# Substitutions in a minibinder against an AAA+ ATPase domain protein

The target is an ORC1/DEAH AAA+ ATPase domain-containing protein from Chloroflexota; the sequence used may represent one domain of it.

Target sequence: MTHSPFRKHIFIENAFEKRFQAMLHAAWHNRSWHVIVADPGAGKTMGIRDMQKKAGSRTVLAVVAPKNNDDEQALGDQIFTALGLPLRGHWRTRKPKLMGYLHQYGTECLIVDDAHDLSLEHLMFIKEVTDQGRLQYDHPLGLCLVAAGRGNTIPLKLTLDQPDPTWLQ

The site combines hydrophobic strand and helix residues with polar and charged neighbours. The binder, an 87-residue miniprotein, approaches it mainly through an N-terminal loop and helices 1 and 3.

Starting binder: MSDDDRLADRYPDPGMGGLQFAALLGEDISDEEVDEAIRRQVERLEGGPSLEQLALQYEAMAAVTKNPKARARLERAAAYLRRLARR

Predicted starting complex, target first:
């Protein structure tokens, strides 16, 4: 991978938007998993909202990784809130019910924004919920973990946003 | 590894997304599991990313991963993909 002049910056922003939307739709439609690295401010919030508008905000559920709080409850509370559910009761009681609610509401895809802030405990919790969905409810969940790029303006990942028909085939 | 312990048995999506997630959890990822994930990616998504593009995606994720063990595994997976791309 090599750096390119500023011409690619403009082209990369268009290619990233199309690729980002394709990966979101794949996670939703195919229940597939994607880990995406994007520059801050690359229009990802609009892409997520557009898909939620089409699918329903409980069908395509979006949360933000909790900053500076590594506990699984912090992420779980984000998911409860996104479903429109109250945070009543002890987390120990609410945790086992979460996948049942996702199943009841017909959630097909979970998007976690700012995924670079996820802790190991958060990741293990996502794995537990998705395992329960698959094994207990026969309900696979699509997953998109969306991470911001590093502080450098052109991390290696940005060049992956170029149009490349071979990686779409 | 046995067929019952393959990535497909541990993850809902055994493709490259599942491989990346397993690496973030610090799971031991064999070269065979990388090969299987690539095969499933190609079979499921016609015209999916090239091996070089996948390697770059793993490198990018490693660059933002704070856990050193998970970062090292993503870097190893990327290096393996680059070796495959050169064949």
């Amino acid at each position: 991978m090599t750096h390119s002049p500023f011409r690619k910056h403009i082209f990369i922003e268009n290619a990233f938007e199309k690729r980002f939307q394709a990966m979101l739709h794949a996670a939703w439609h195919n229940r597939s998993w994607h880990v995406i690295v994007a520059d801050p401010g690359a229009g990802k919030t609009m892409g997520i909202r557009d898909m939620q508008k089409k699918a329903g905000s409980r069908t395509v559920l979006a949360v933000v990784a909790p900053k500076n709080n590594d506990d699984e409850q912090a992420l779980g509370d984000q998911i409860f809130t996104a479903l429109g559910l109250p945070l009543r009761g002890h987390w120990r009681t609410r945790k086992p019910k979460l996948m049942g609610y996702l199943h009841q509401y017909g959630t097909e895809c979970l998007i976690v924004d700012d995924a670079h802030d996820l802790s190991l405990e958060h990741l293990m919790f996502i794995k537990e919920v998705t395992d329960q969905g698959r094994l207990q409810y026969d309900h696979p969940l699509g997953l998109c973990l969306v991470a911001a790029g590093r502080g450098n303006t052109i991390p290696l990942k940005l060049t992956l946003d170029q149009p490349d028909p071979t990686w779409l085939q | 590894m046995s067929d019952d312990d393959r990535l497909a048995d541990r993850y809902p999506d055994p493709g490259m997304g599942g491989l990346q997630f397993a690496a973030l959890l610090g799971e031991d990822i064999s070269d065979e599991e990388v090969d299987e994930a690539i095969r499933r990616q190609v079979e499921r998504l016609e015209g999916g990313p090239s091996l070089e593009q996948l390697a770059l995606q793993y490198e990018a994720m490693a660059a933002v991963t704070k856990n050193p063990k998970a970062r090292a595994r993503l870097e190893r997976a990327a290096a393996y993909l680059r070796r495959l791309a050169r064949r």

All structures and outcomes here come from structure prediction rather than experiment. Each trial is compared with the parent sequence, meaning the best design up to that point.

## Trial 1: Q53K

Binder Q53, in helix 3, rests against target W167. Lysine here is predicted to impair binding severely. The variant cannot be placed reliably on the target, possibly because this spot suits a neutral amide better than a positive charge.

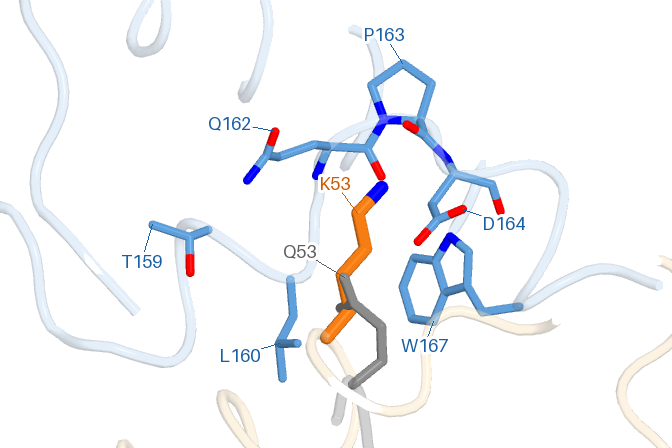
Q53K near target P163, D164 and W167, with the old side chain gray, the new one orange and target residues blue. Only one of the repeated predictions is pictured each time, with dashes for its possible hydrogen bonds; the discussion ignores those that don't recur across predictions.

## Trial 2: S50K

Binder S50 is a loop residue with no consistent target contact. The substitution is predicted to be harmful. The binding mode becomes uncertain, and no lost serine contact explains why.

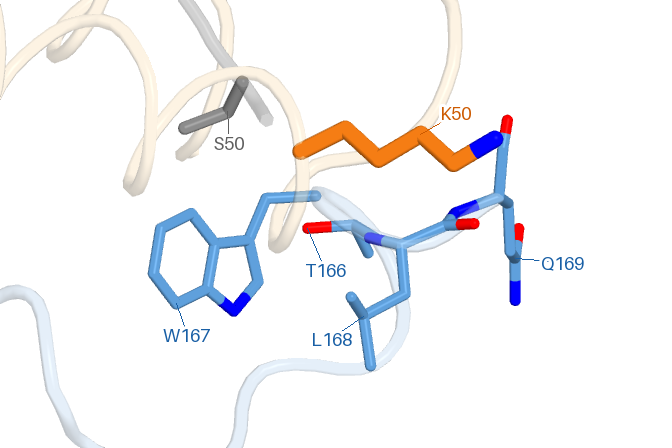
S50K near target T166, W167, L168 and Q169.

## Trial 3: P12V

Binder P12, in the N-terminal loop, lies against target W33. With valine, the modelled interface deteriorates sharply. No dependable arrangement emerges; valine may give up proline's backbone restraint without adding enough contact to compensate.

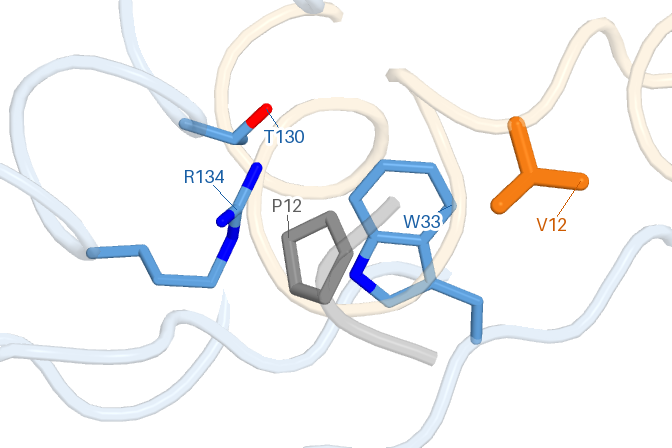
P12V near target W33, T130 and R134.

## Trial 4: P49E

Binder loop residue P49 grazes target R19 and W167. Glutamate is predicted to impair binding. The model finds no reliable placement, despite the potential for charge pairing with that arginine.

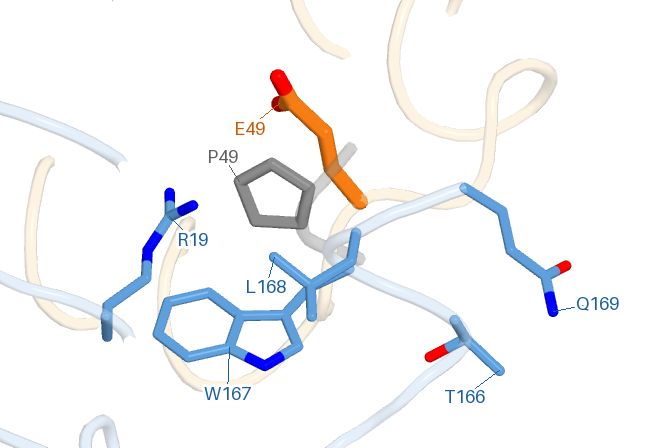
P49E near target R19, T166 and W167.

## Trial 5: Y11H/L25F

Binder Y11, in the N-terminal loop, contacts target K127, while binder L25, in helix 1, covers target L123, M124 and K127. The pair of substitutions is predicted to be very harmful. The complex is poorly defined, and neither change can be blamed individually.

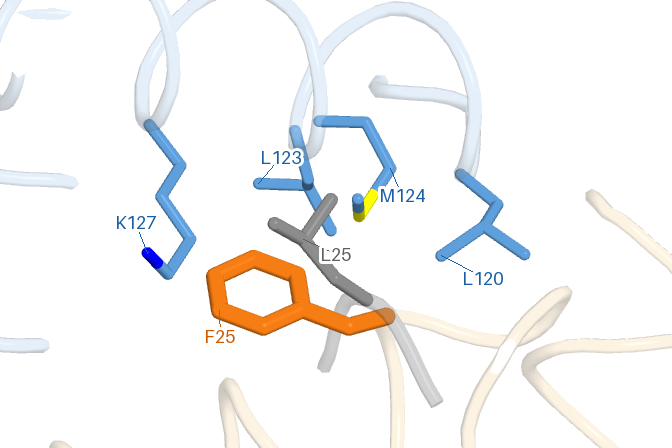
L25F near target L120, L123, M124 and K127.

## Trial 6: L24F

Binder L24, in helix 1, sits at the edge of contact with target L120, L123 and L145. The modelled interface deteriorates with phenylalanine. Its geometry becomes uncertain, perhaps because a rigid ring does not fit among these leucines.

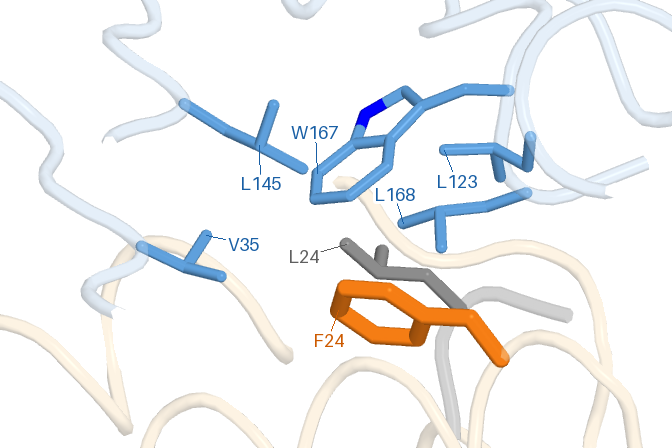
L24F near target V35, L123 and L145.

## Trial 7: P12L/D13L

Binder P12 touches target W33; its loop neighbour D13 contacts target S32 and W33 and hydrogen bonds to the W33 backbone. Two leucines are predicted to impair binding greatly. No trustworthy complex results. Leucine's side chain cannot hydrogen bond, which may matter, but the two effects are not separated.

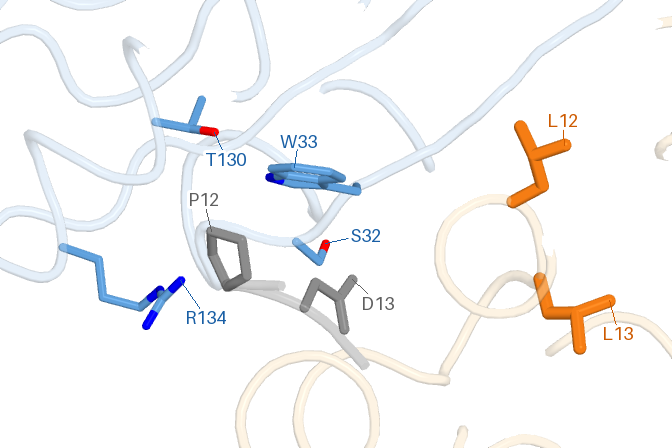
P12L/D13L near target S32, W33, T130 and R134.

## Trial 8: Q20M

Binder Q20, in helix 1, lies against V35 on a target strand. Methionine is predicted to improve binding substantially. It keeps the same partner while the binder shifts position. A flexible, nonpolar side chain probably suits valine better than an amide, which is costly to bury without hydrogen bonds. Q20M enters the parent sequence.

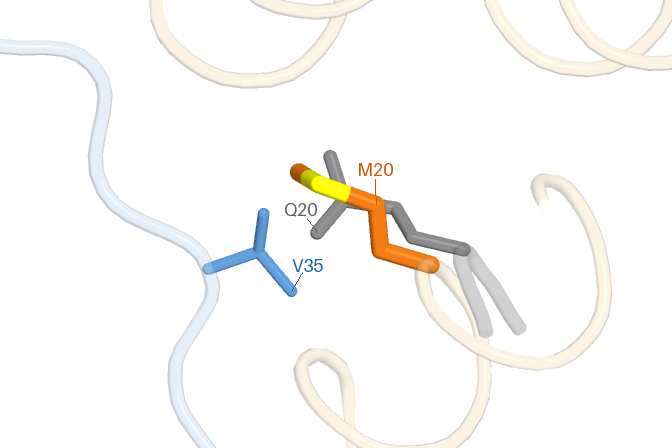
Q20M beside target V35.

## Trial 9: Y58W/A63R

Both binder positions are in helix 3: Y58 has no persistent target contact, and A63 sits against target R150. Together the substitutions are predicted to be helpful.

Binder W58 still makes no lasting contact, and R63 only brushes target R150. The binder shifts, bringing its L56 against target P155 and losing a hydrogen bond from its R44 to the target N30 backbone. The benefit may be indirect and cannot be assigned to either substitution. Both are carried forward.

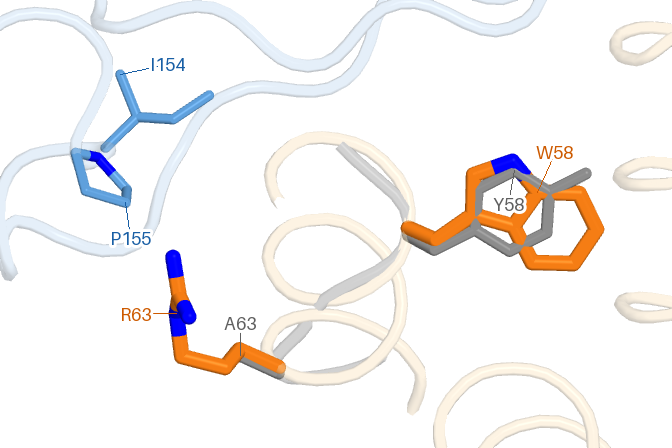
Y58W/A63R with target I154 and P155.

## Trial 10: L25G

Binder L25 now contacts L123 and M124 on a target helix. Glycine is predicted to be harmful. It makes only marginal contact with target L120, L123 and M124, so the likely costs are lost hydrophobic packing and a less stable helix 1.

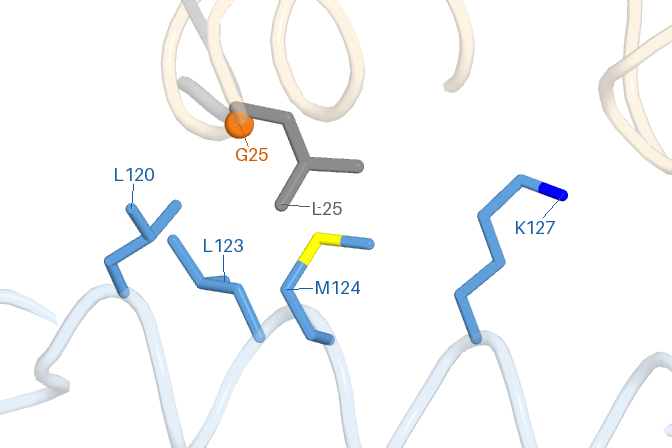
L25G near target L120, L123, M124 and K127.

## Trial 11: A85V

Binder A85, in helix 4, does not regularly meet the target. Valine is predicted to be harmless but brings no clear gain. It also stays off the interface, although the binder shifts and its L56 leaves target P155. The parent sequence is retained.

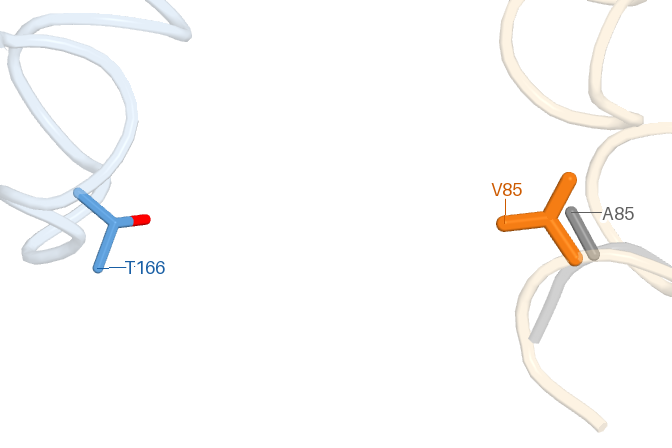
A85V with target T166.

## Trial 12: P12I

Binder P12 still rests on target W33. With isoleucine, the modelled interface improves. I12 reaches both W33 and K127 of the target, while binder Y11 moves from K127 to target R134 and L135, and binder M61 loses contact with target V35.

Isoleucine's extra length may let it span a gap that valine could not, although valine was tested in an earlier parent sequence. P12I is carried forward.

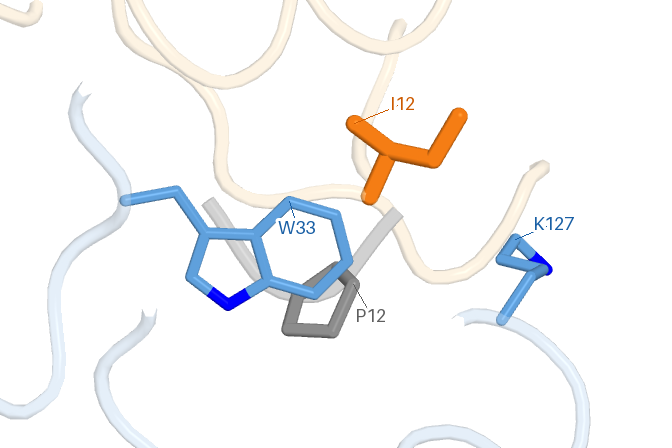
P12I beside target W33 and K127.

## Trial 13: P49E

In the current parent sequence, binder P49 lightly touches only target R19. Glutamate is predicted to impair binding severely. As in trial 4, the placement is unreliable, suggesting that proline's role in shaping the loop outweighs any possible salt bridge.

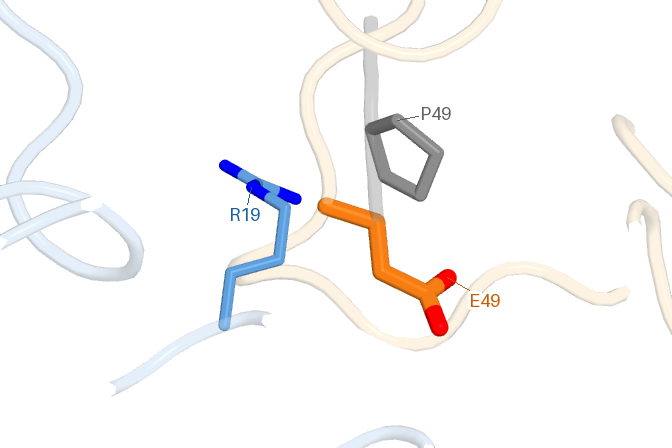
P49E near target R19.

## Trial 14: D13N/L56I

Binder D13 contacts target S32 and W33 and hydrogen bonds to the W33 backbone; binder L56, in helix 3, skims target T153. The modelled interface deteriorates markedly with this pair.

N13 keeps both neighbours but bonds to the target R31 backbone instead, and I56 has no steady partner. The binder shifts, separating its Y11 from target R134 and L135 and its I12 from target K127. The redirected hydrogen bond may displace the loop, though L56I could also contribute.

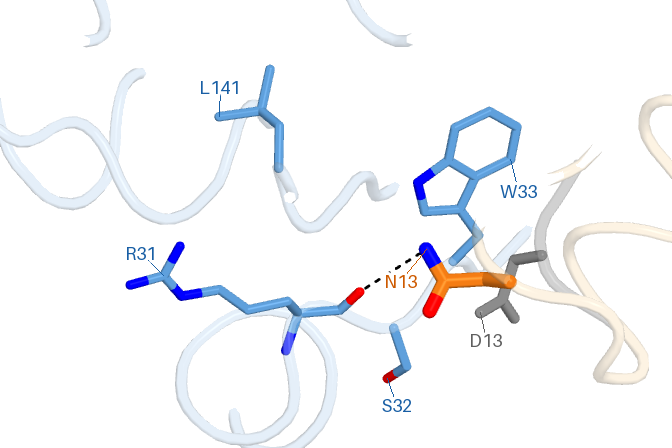
D13N near target R31, S32, W33 and L141.

## Trial 15: L25Y

Binder L25 fits against target L123 and M124. Tyrosine is predicted to be highly harmful. The binder adopts a different orientation, with Y25 against target W33 and K127. The original patch probably accommodates leucine but not a large ring, which is also compatible with trial 5.

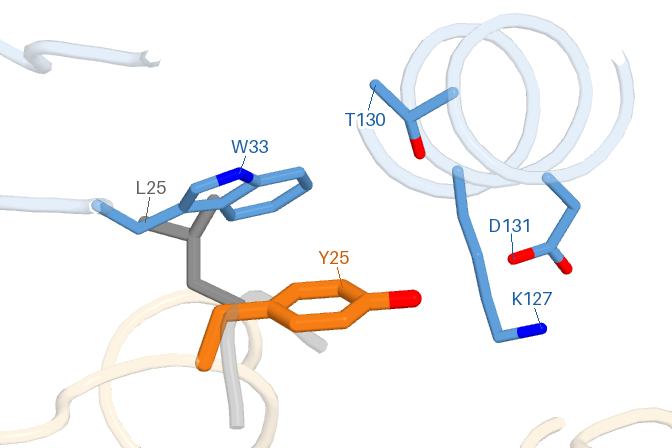
L25Y near target W33, K127, T130 and D131.

## Trial 16: D13G

Binder D13 holds its contacts with target S32 and W33, including the backbone hydrogen bond. Glycine is predicted to cause a large loss of binding. The complex is no longer well defined. Removing the side chain and loosening the loop plausibly eliminates an anchor, consistent with both paired trials involving this position.

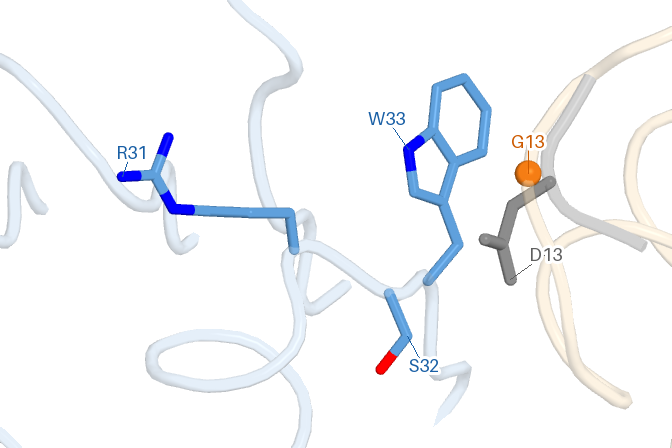
D13G near target R31, S32 and W33.

## Trial 17: Y11F

Binder Y11 lies against target R134 and L135. Phenylalanine is predicted to impair binding. F11 keeps no stable target contact, suggesting that the hydroxyl helps position the ring, although no specific hydrogen bond is identified.

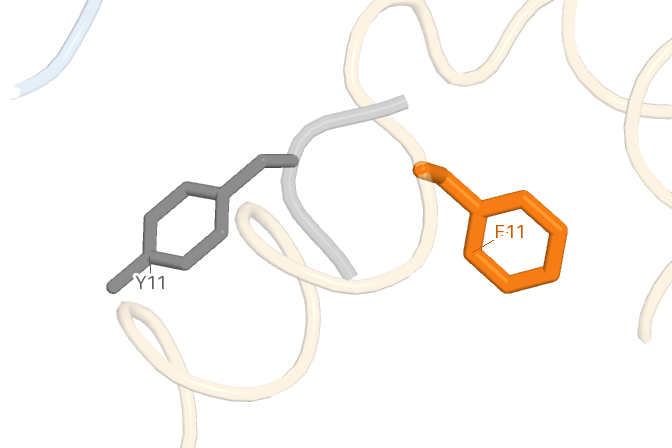
Y11F, with no target residue close enough to be drawn.

## Trial 18: M61Y

Binder M61, in helix 3, contacts the target strand residues V37 and A147. With tyrosine, the modelled interface deteriorates greatly. The binder has no reliable placement, perhaps because a rigid ring cannot follow this surface as methionine does.

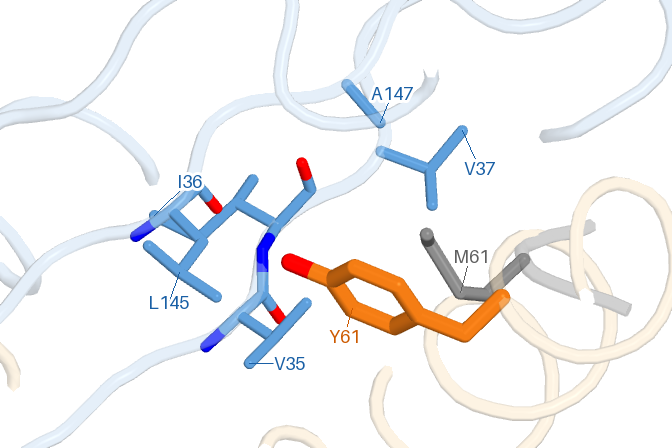
M61Y near target V35, V37, L145 and A147.

## Final design

The best design is the trial 12 sequence, carrying P12I/Q20M/Y58W/A63R. Its interface is modelled with confidence, and it is predicted to bind much better than the starting binder.

Final binder: MSDDDRLADRYIDPGMGGLMFAALLGEDISDEEVDEAIRRQVERLEGGPSLEQLALQWEAMARVTKNPKARARLERAAAYLRRLARR

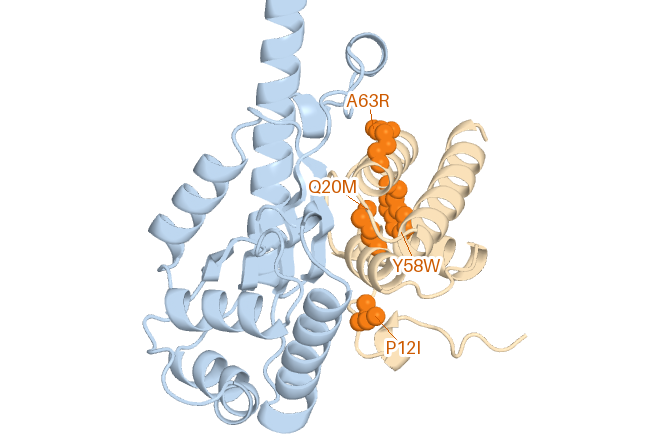
The final complex, with the target pale blue, the binder pale orange and side chains that differ from the start shown as orange spheres.

## What the predictions favor

The predictions favor closely fitting nonpolar side chains at the centre of the site. In helix 1, binder M20 meets target V35 and accounts for the largest predicted gain, while binder L25 covers target L123 and M124. Binder F21, never varied, reaches target W33, L123, I126, K127, L143 and L145.

In the binder's N-terminal loop, they favor tyrosine at 11 against target R134 and L135, isoleucine at 12 against target W33 and K127, and aspartate at 13 bonding to the target W33 backbone.

In helix 3, they favor flexible M61 over target V37 and A147, and neutral Q53, which in the final model hydrogen bonds to target R19. Binder Q57, also unvaried, bonds to the target V37 backbone. W58 and R63 are supported only as a pair.

The predictions disfavor aromatic replacements at binder positions 24, 25 and 61, glycine at 13 or 25, phenylalanine at 11, and the added charges tested at 49, 50 and 53. Valine at 12 is also disfavored in the starting sequence, so hydrophobicity appears to help only when shape and reach match the target.